Designing a minibinder against the ATP-dependent Clp protease proteolytic subunit

Target sequence: MVVEQTSRGERSYDIYSRLLNDRIIMLSDEVNDATASLVVAQLLYLEAQDPEKDIQLYINSPGGSITSGMAIYDTMNYIKSDVSTICIGMAASMGAFLLSAGAKGKRLALPNSEIMIHQPSGGAQGQATDINIQAERIIKMKKQLNQMLADATGQPLEKIERDTERDNFMSAQEACEYGLVDKVIEKR

Starting binder: MSELQKHFIRSMTPEEVEKLYAFELAIIRKAKENYAGDPERLRQLEEAEANVRKFFDEVLEAMQ

In silico complex, binder last:
């Protein structure tokens, strides 16, 4: 959801309706059950309206829940419409993953945006058995996400693994050279 | 409370939030109609509806 600065809050609702009519979806908050639910519903709605037209997904997100992000990712790949992804502000963690998951040739970033990749983080807590189950799950998710990043960027998996060991912040141009986006665009 | 919920509370009236809420539920309803033959997408949309309802109910409650 994007809320523009307006003199009256009434225009915020009209802007959301106009954006959706133009096949524009905004992800401008943490990736969680609520935000992913809004995006998933909008993707399915727009695809049903016209499966042959592109959908534009603007991303300004610090990331969040991997499972919520996967719901968005799977929906993007399920529908027939190509989803063009556009980074505005920041795309970090799951936000960067979703940015790179846009249709090839249609993954974009504005010039002053920032993109950050890193490996999934999370601790194993609790009894020994619970710790082992969570550790195996984290390792499996890390491998899956790194492979998806490798596929999306064309970078070797080993390089993705090194580059995501710590928070790796990139300018829009650096992300383009890395393969996370296809083009840096400016407002016409 | 999420940052998006806080933003809505600061920048919208309850009436505007109610209109957005209704709009999002209408989007979900229409999507359910279009995917009526797809049980997995219907389950996904049912869960989405519950999450959306919780999100906006919390915003409206906080605005009282």
């Amino acid at each position: 959801m994007v809320v523009e600065q307006t003199s009256r809050g009434e225009r915020s609702y009209d802007i959301y309706s106009r954006l959706l009519n133009d096949r524009i979806i905004m992800l401008s908050d943490e990736v969680n059950d609520a935000t992913a639910s809004l995006v998933v519903a909008q993707l399915l709605y727009l695809e049903a309206q016209d499966p042959e037209k592109d959908i534009q997904l603007y991303i300004n997100s610090p990331g969040g829940s991997i499972t919520s992000g996967m719901a968005i990712y799977d929906t993007m790949n399920y529908i027939k419409s190509d989803v063009s992804t556009i980074c505005i502000g920041m795309a970090a963690s799951m936000g960067a993953f979703l940015l790179s998951a846009g249709a090839k040739g249609k993954r974009l970033a504005l010039p002053n945006s920032e993109i950050m990749i890193h490996q999934p983080s999370g601790g194993a807590q609790g009894q020994a058995t619970d710790i082992n189950i969570q550790a195996e799950r984290i390792i499996k998710m890390k491998k899956q996400l790194n492979q998806m990043l490798a596929d999306a960027t064309g970078q070797p998996l080993e390089k993705i693994e090194r580059d995501t060991e710590r928070d790796n912040f990139m300018s829009a141009q650096e992300a383009c050279e890395y393969g996370l986006v296809d083009k840096v665009i400016e407002k016409r | 409370m999420s940052e998006l919920q806080k933003h809505f509370i600061r920048s919208m009236t309850p009436e505007e939030v109610e209109k957005l809420y209704a709009f999002e539920l209408a989007i979900i309803r229409k999507a359910k109609e279009n995917y009526a033959g797809d049980p997995e997408r219907l389950r996904q949309l049912e869960e989405a509806e519950a999450n959306v309802r919780k999100f906006f109910d919390e915003v409206l409650e906080a605005m009282q």

All structures and binding outcomes here are computed predictions, and none has been measured.

Round 1. Problem: How do L20F, F23M, I27T and A31S, all in the binder's second helix, affect the starting design? Solution: The variant scores far below it and cannot be placed reliably on the target. Originally, binder L20 meets target Y16, binder F23 meets target Y13, S17 and L20, and binder I27 meets target L20, A41 and Y45. Reshaping this largely nonpolar face while adding hydroxyls probably spoils the fit.

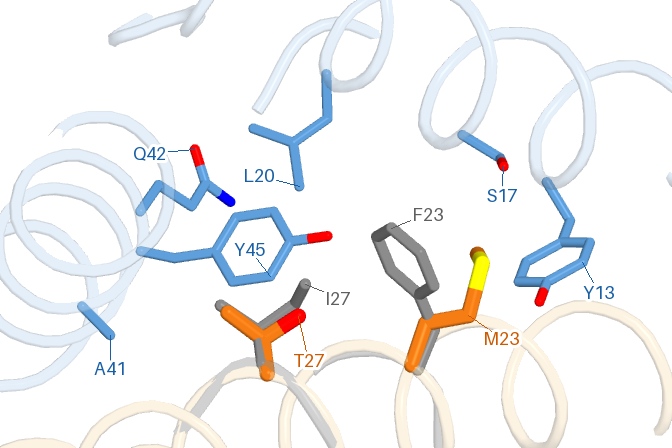
I27T and F23M overlaid on the earlier pose near target Y13, L20 and Y45, with old side chains gray, new ones orange and target residues blue. In every panel, a dashed line is a polar contact in that particular model; a bond that most other predictions lack is treated as absent in the text.

Round 2. Problem: What follows from E3Y and L4Q in the first helix, with E24Y and I28G in the second? Solution: Predicted affinity is lower, and the pose is uncertain. Binder L4 had touched target D29, and binder E24 had hydrogen-bonded to target Q42. Glycine removes the side chain covering target A41 and may loosen the helix. The starting design remains the working design.

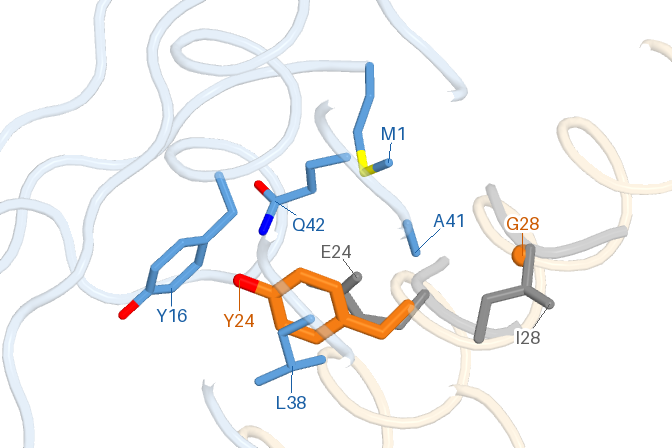
E24Y and I28G near target L38, A41 and Q42.

Round 3. Problem: What do K30E in the second helix and Q44L in the third do? Solution: The pair scores above the working design and is kept. Binder residue 44 trades contact with target V40 and a hydrogen bond to T75 for contact with target L44 and Y78, plausible partners for a nonpolar leucine. Binder residue 30 stays against target Y45, which binder A31 now also meets. Neither mutation is tested alone.

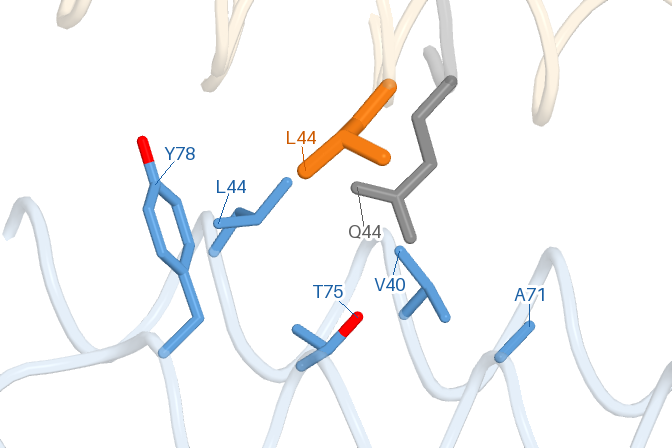
Q44L near target L44, T75 and Y78.

Round 4. Problem: How does the binder fare with K19D in the second helix and A48E in the third? Solution: Predicted affinity is far lower, with no dependable pose. Binder K19 had rested on target Y13, and binder A48 on target S37. Aspartate may be too short for the first contact, and glutamate too bulky for the second.

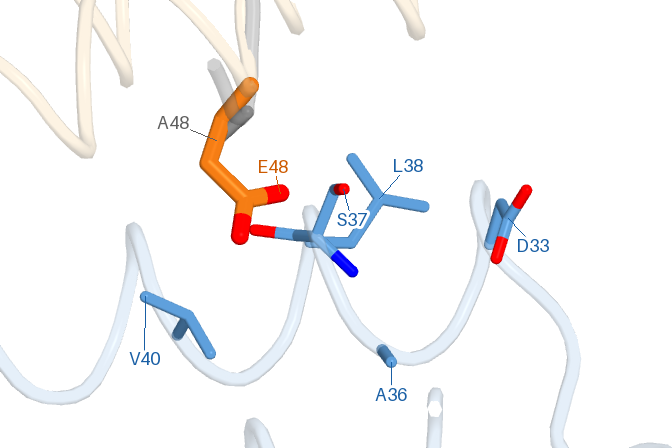
A48E overlaid on the earlier pose near target D33, S37 and V40.

Round 5. Problem: What happens with L44R and A48S, both in the third helix? Solution: This variant scores far below the working design, its placement unresolved. Arginine puts a charge where leucine met target L44 and Y78, and serine adds a hydroxyl where alanine met target S37. Both sites may prefer nonpolar groups.

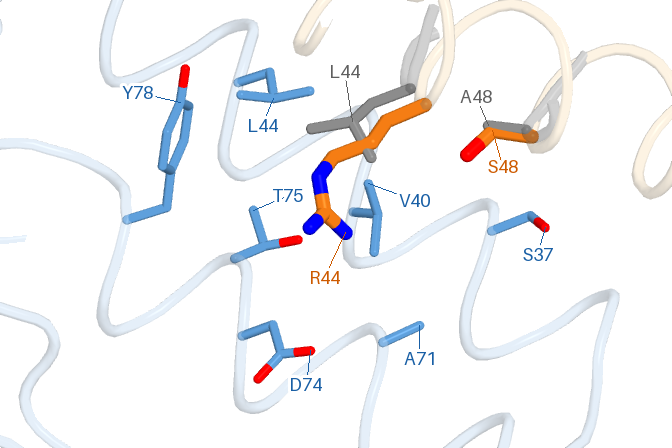
L44R and A48S near target S37, L44 and Y78.

Round 6. Problem: What comes of K19M, I28V and N34R in the second helix, plus N51D in the third? Solution: Predicted affinity is much lower, and no clear pose emerges. The original residues touched target Y13, A41, A48 and D33, respectively, and binder N51 also hydrogen-bonded to target S37. An aspartate beside target D33 could be repelled, though any of the four might contribute.

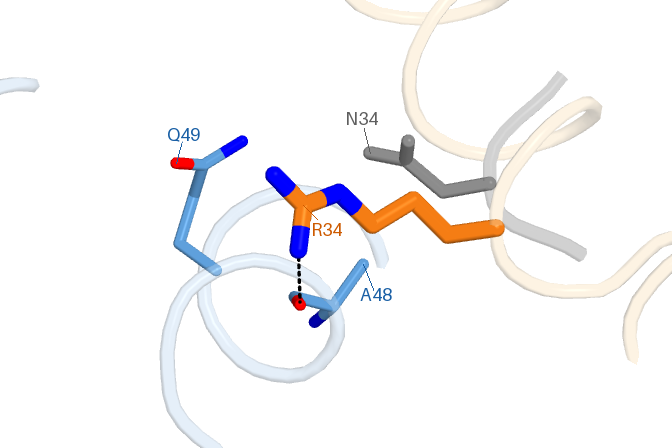
N34R near target A48 and Q49.

Round 7. Problem: How do A31L in the second helix and F55Y in the third compare with the working design? Solution: Together they score far below it, leaving the binding mode in doubt. Binder A31 sat against target Y45, where leucine may not fit. Tyrosine adds a possibly unwelcome hydroxyl to the ring that met target A34.

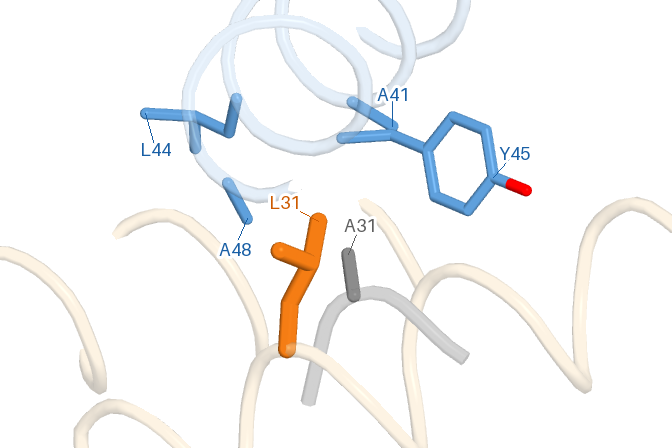
A31L near target A41, L44 and Y45.

Round 8. Problem: What is the effect of K19M and E30L in the second helix, with R41N and L44W in the third? Solution: Predicted affinity is far lower, without a trustworthy pose. Binder R41 had formed a salt bridge with target E47 and a hydrogen bond to target Y78; short, neutral asparagine cannot replace that charge. Tryptophan may also crowd target L44 and Y78.

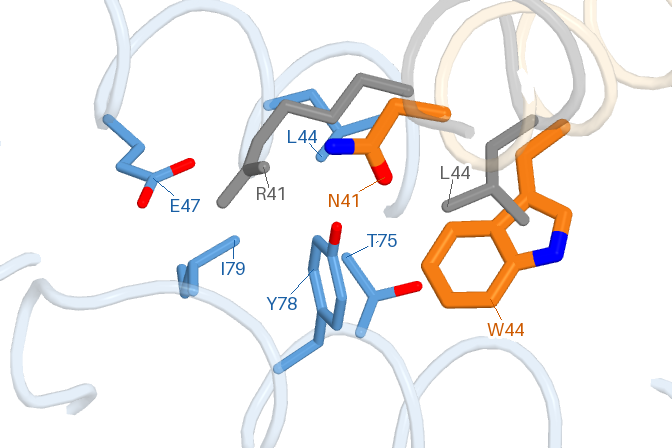
R41N and L44W near target L44, E47 and Y78.

Round 9. Problem: What do H7K in the first helix and E24N in the second bring? Solution: Predicted affinity is higher, and both are carried forward. Binder residue 7 has no lasting target contact before or after, residue 24 still touches target L38, and binder F23 gains contact with target L20. These modest shifts do not clearly explain the gain.

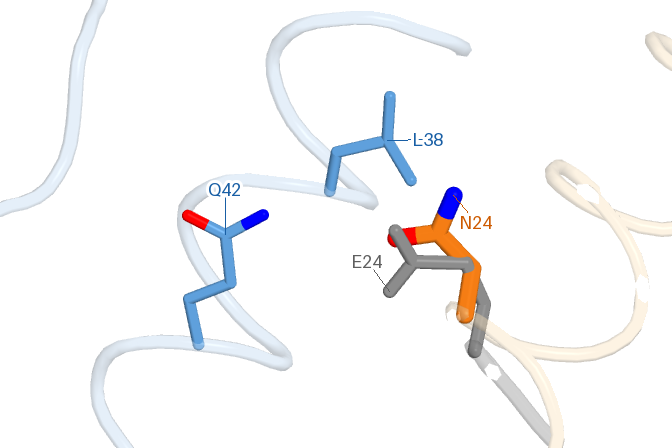
E24N near target L38 and Q42.

Round 10. Problem: How does the third helix respond to L44F and V52L? Solution: The variant scores far below the working design, and its pose is unreliable. Both mutations enlarge nonpolar side chains, one facing target L44 and Y78, the other target L38. Shape seems to matter as well as hydrophobicity.

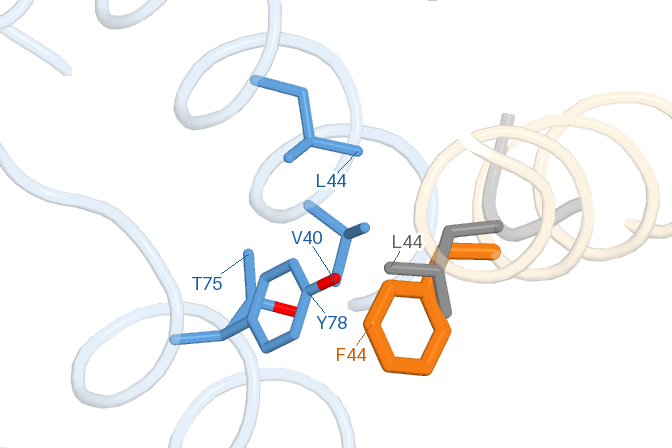
L44F near target L44, T75 and Y78.

Round 11. Problem: What results from A26E in the second helix and F55L in the third? Solution: Predicted affinity is about the same, so neither is kept. Binder residue 26 makes no steady target contact either way. Leucine preserves the contact with target A34, suggesting that a ring is unnecessary there.

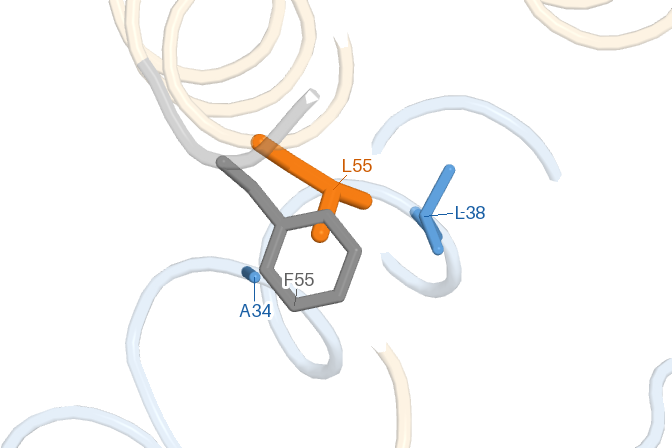
F55L near target A34 and L38.

Round 12. Problem: What if F55L is paired with V52P, one helical turn away? Solution: The pair scores far below the working design and cannot be positioned with confidence. Since F55L was tolerated in round 11, proline is the likely cause. It replaces the valine touching target L38 and lacks the backbone NH that a helix uses for hydrogen bonding.

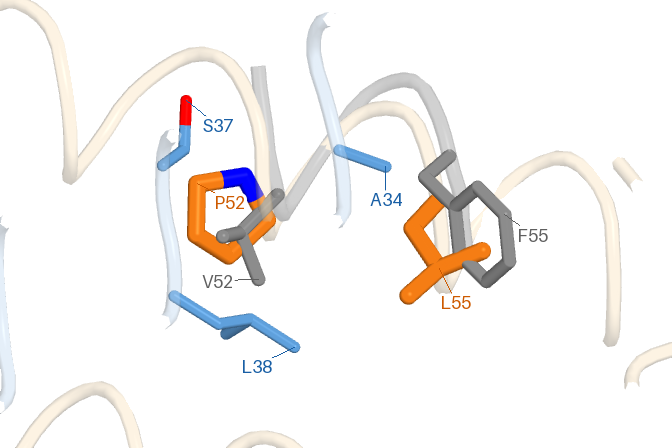
F55L and V52P near target A34, S37 and L38.

Round 13. Problem: Where do I28Q in the second helix and E40L in the third leave the design? Solution: Predicted affinity is far lower. Binder Q28 still touches target A41, while binder L40 gains contact with target Y78 and binder L44 loses it. A polar amide may suit that alanine poorly, or the new leucine may displace its neighbor.

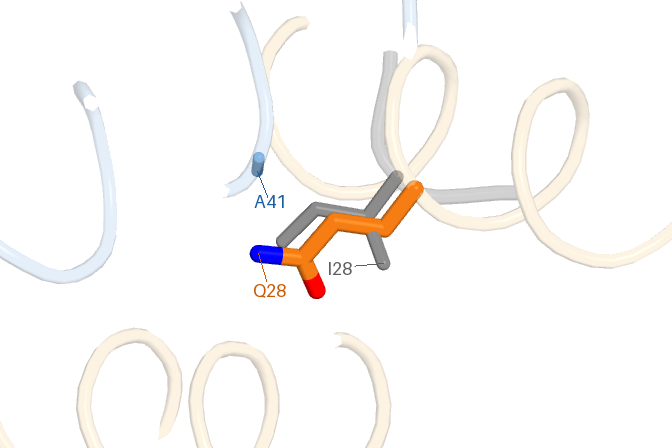
I28Q beside target A41.

Round 14. Problem: What changes with E3S in the first helix and F23I in the second? Solution: The variant scores above the working design and replaces it. Binder S3 hydrogen-bonds to target D29, which glutamate did not, and binder K7 forms a salt bridge there. Removing a negative charge near that aspartate may help. Binder residue 23 shifts from target Y16, S17 and L20 to Y13 and Y16, and could share the credit.

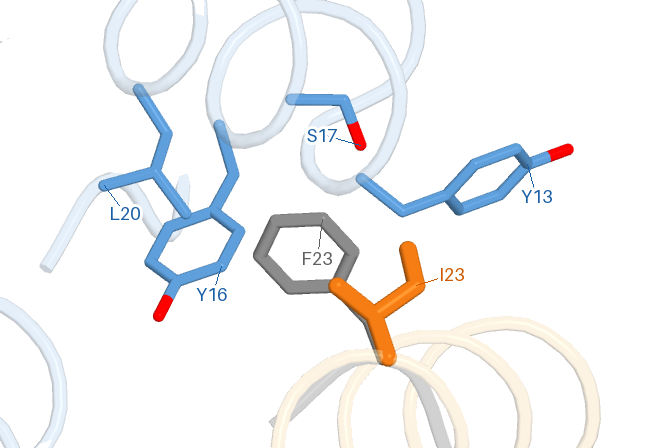
F23I near target Y13, Y16, S17 and L20.

Round 15. Problem: What do M12R, in the loop after the first helix, and E30S, in the second helix, do? Solution: Predicted affinity is much lower. Binder residue 12 only grazes the target in either form. Serine still meets target Y45 but loses glutamate's hydrogen bond to target Q49, probably for lack of reach. The bond from binder S3 to target D29 also disappears.

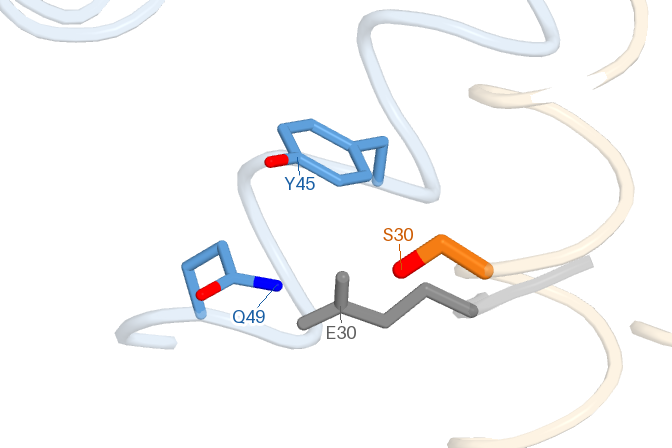
E30S near target Y45 and Q49.

Round 16. Problem: How do E47Q and N51H in the third helix perform? Solution: They score far below the working design. Binder residue 47 remains peripheral, and histidine keeps the contact with target D33 and the hydrogen bond to target S37. Binder V52 loses contact with that serine, perhaps through crowding, but the contacts hardly explain so large a drop.

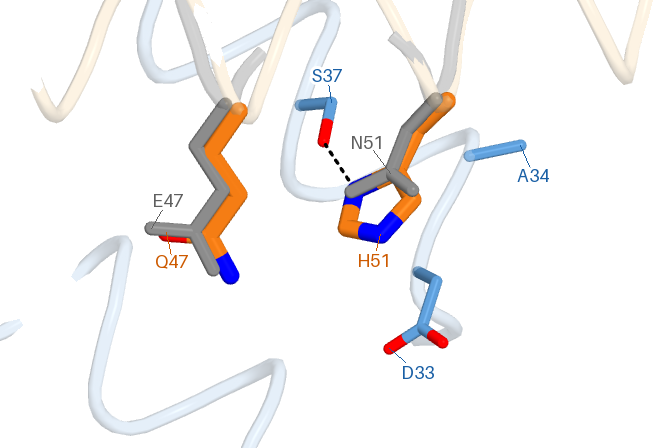
N51H and E47Q near target D33, A34 and S37.

Round 17. Problem: What follows from I27V and Y35F in the second helix, with V52I and F55L in the third? Solution: Predicted affinity is higher, and all four are kept. Binder V27 retains target Y45 but gives up Y16 and L20. Binder F35 loses tyrosine's hydrogen bonds to target E47 and the A48 backbone, yet lies against target L44, E47 and A48. Binder I52 still meets target S37 and L38, and binder L55 target A34. A closer nonpolar fit is plausible, though no mutation is isolated.

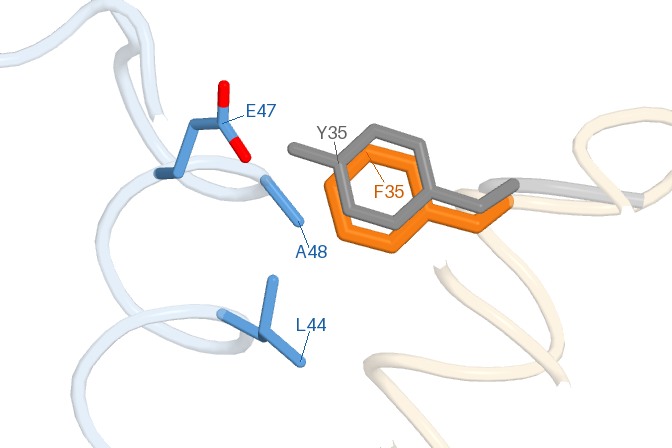
Y35F near target L44, E47 and A48.

The best design overall combines the mutations of rounds 3, 9, 14 and 17. It scores far above the start, and its interface is predicted with confidence.

Final binder: MSSLQKKFIRSMTPEEVEKLYAINLAVIREAKENFAGDPERLRLLEEAEANIRKLFDEVLEAMQ

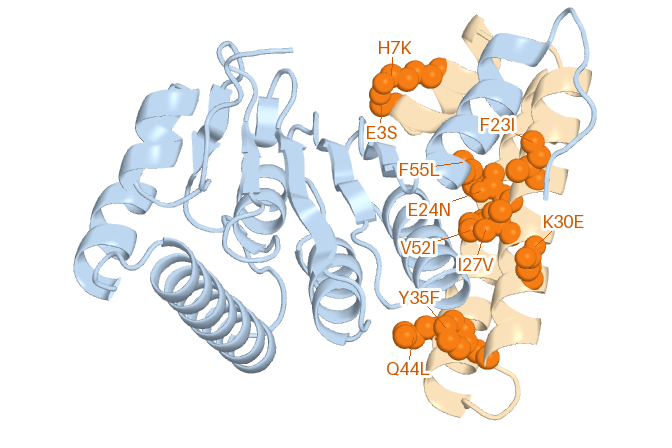
The final complex, with the target pale blue, the binder pale orange and side chains that differ from the start as orange spheres.

The predictions favor a nonpolar face of moderately sized side chains. Binder L20 and I23 cover target Y13 and Y16, binder V27 and A31 meet target Y45, and binder I28 covers target A41. Binder F35, L44 and L45 gather around target L44, while binder I52 and L55 meet target L38 and A34, respectively.

Around this face, the predictions favor matched polar partners: binder S3 and K7 for target D29, binder N24 for target Y16, binder E30 for target Q49, binder R41 for target E47, and binder N51 for target S37.

They disfavor proline at binder position 52, glycine or glutamine at 28, large rings or arginine at 44, and anything tried in place of alanine at 31 or 48. Because mutations always came in groups, these preferences remain inferences.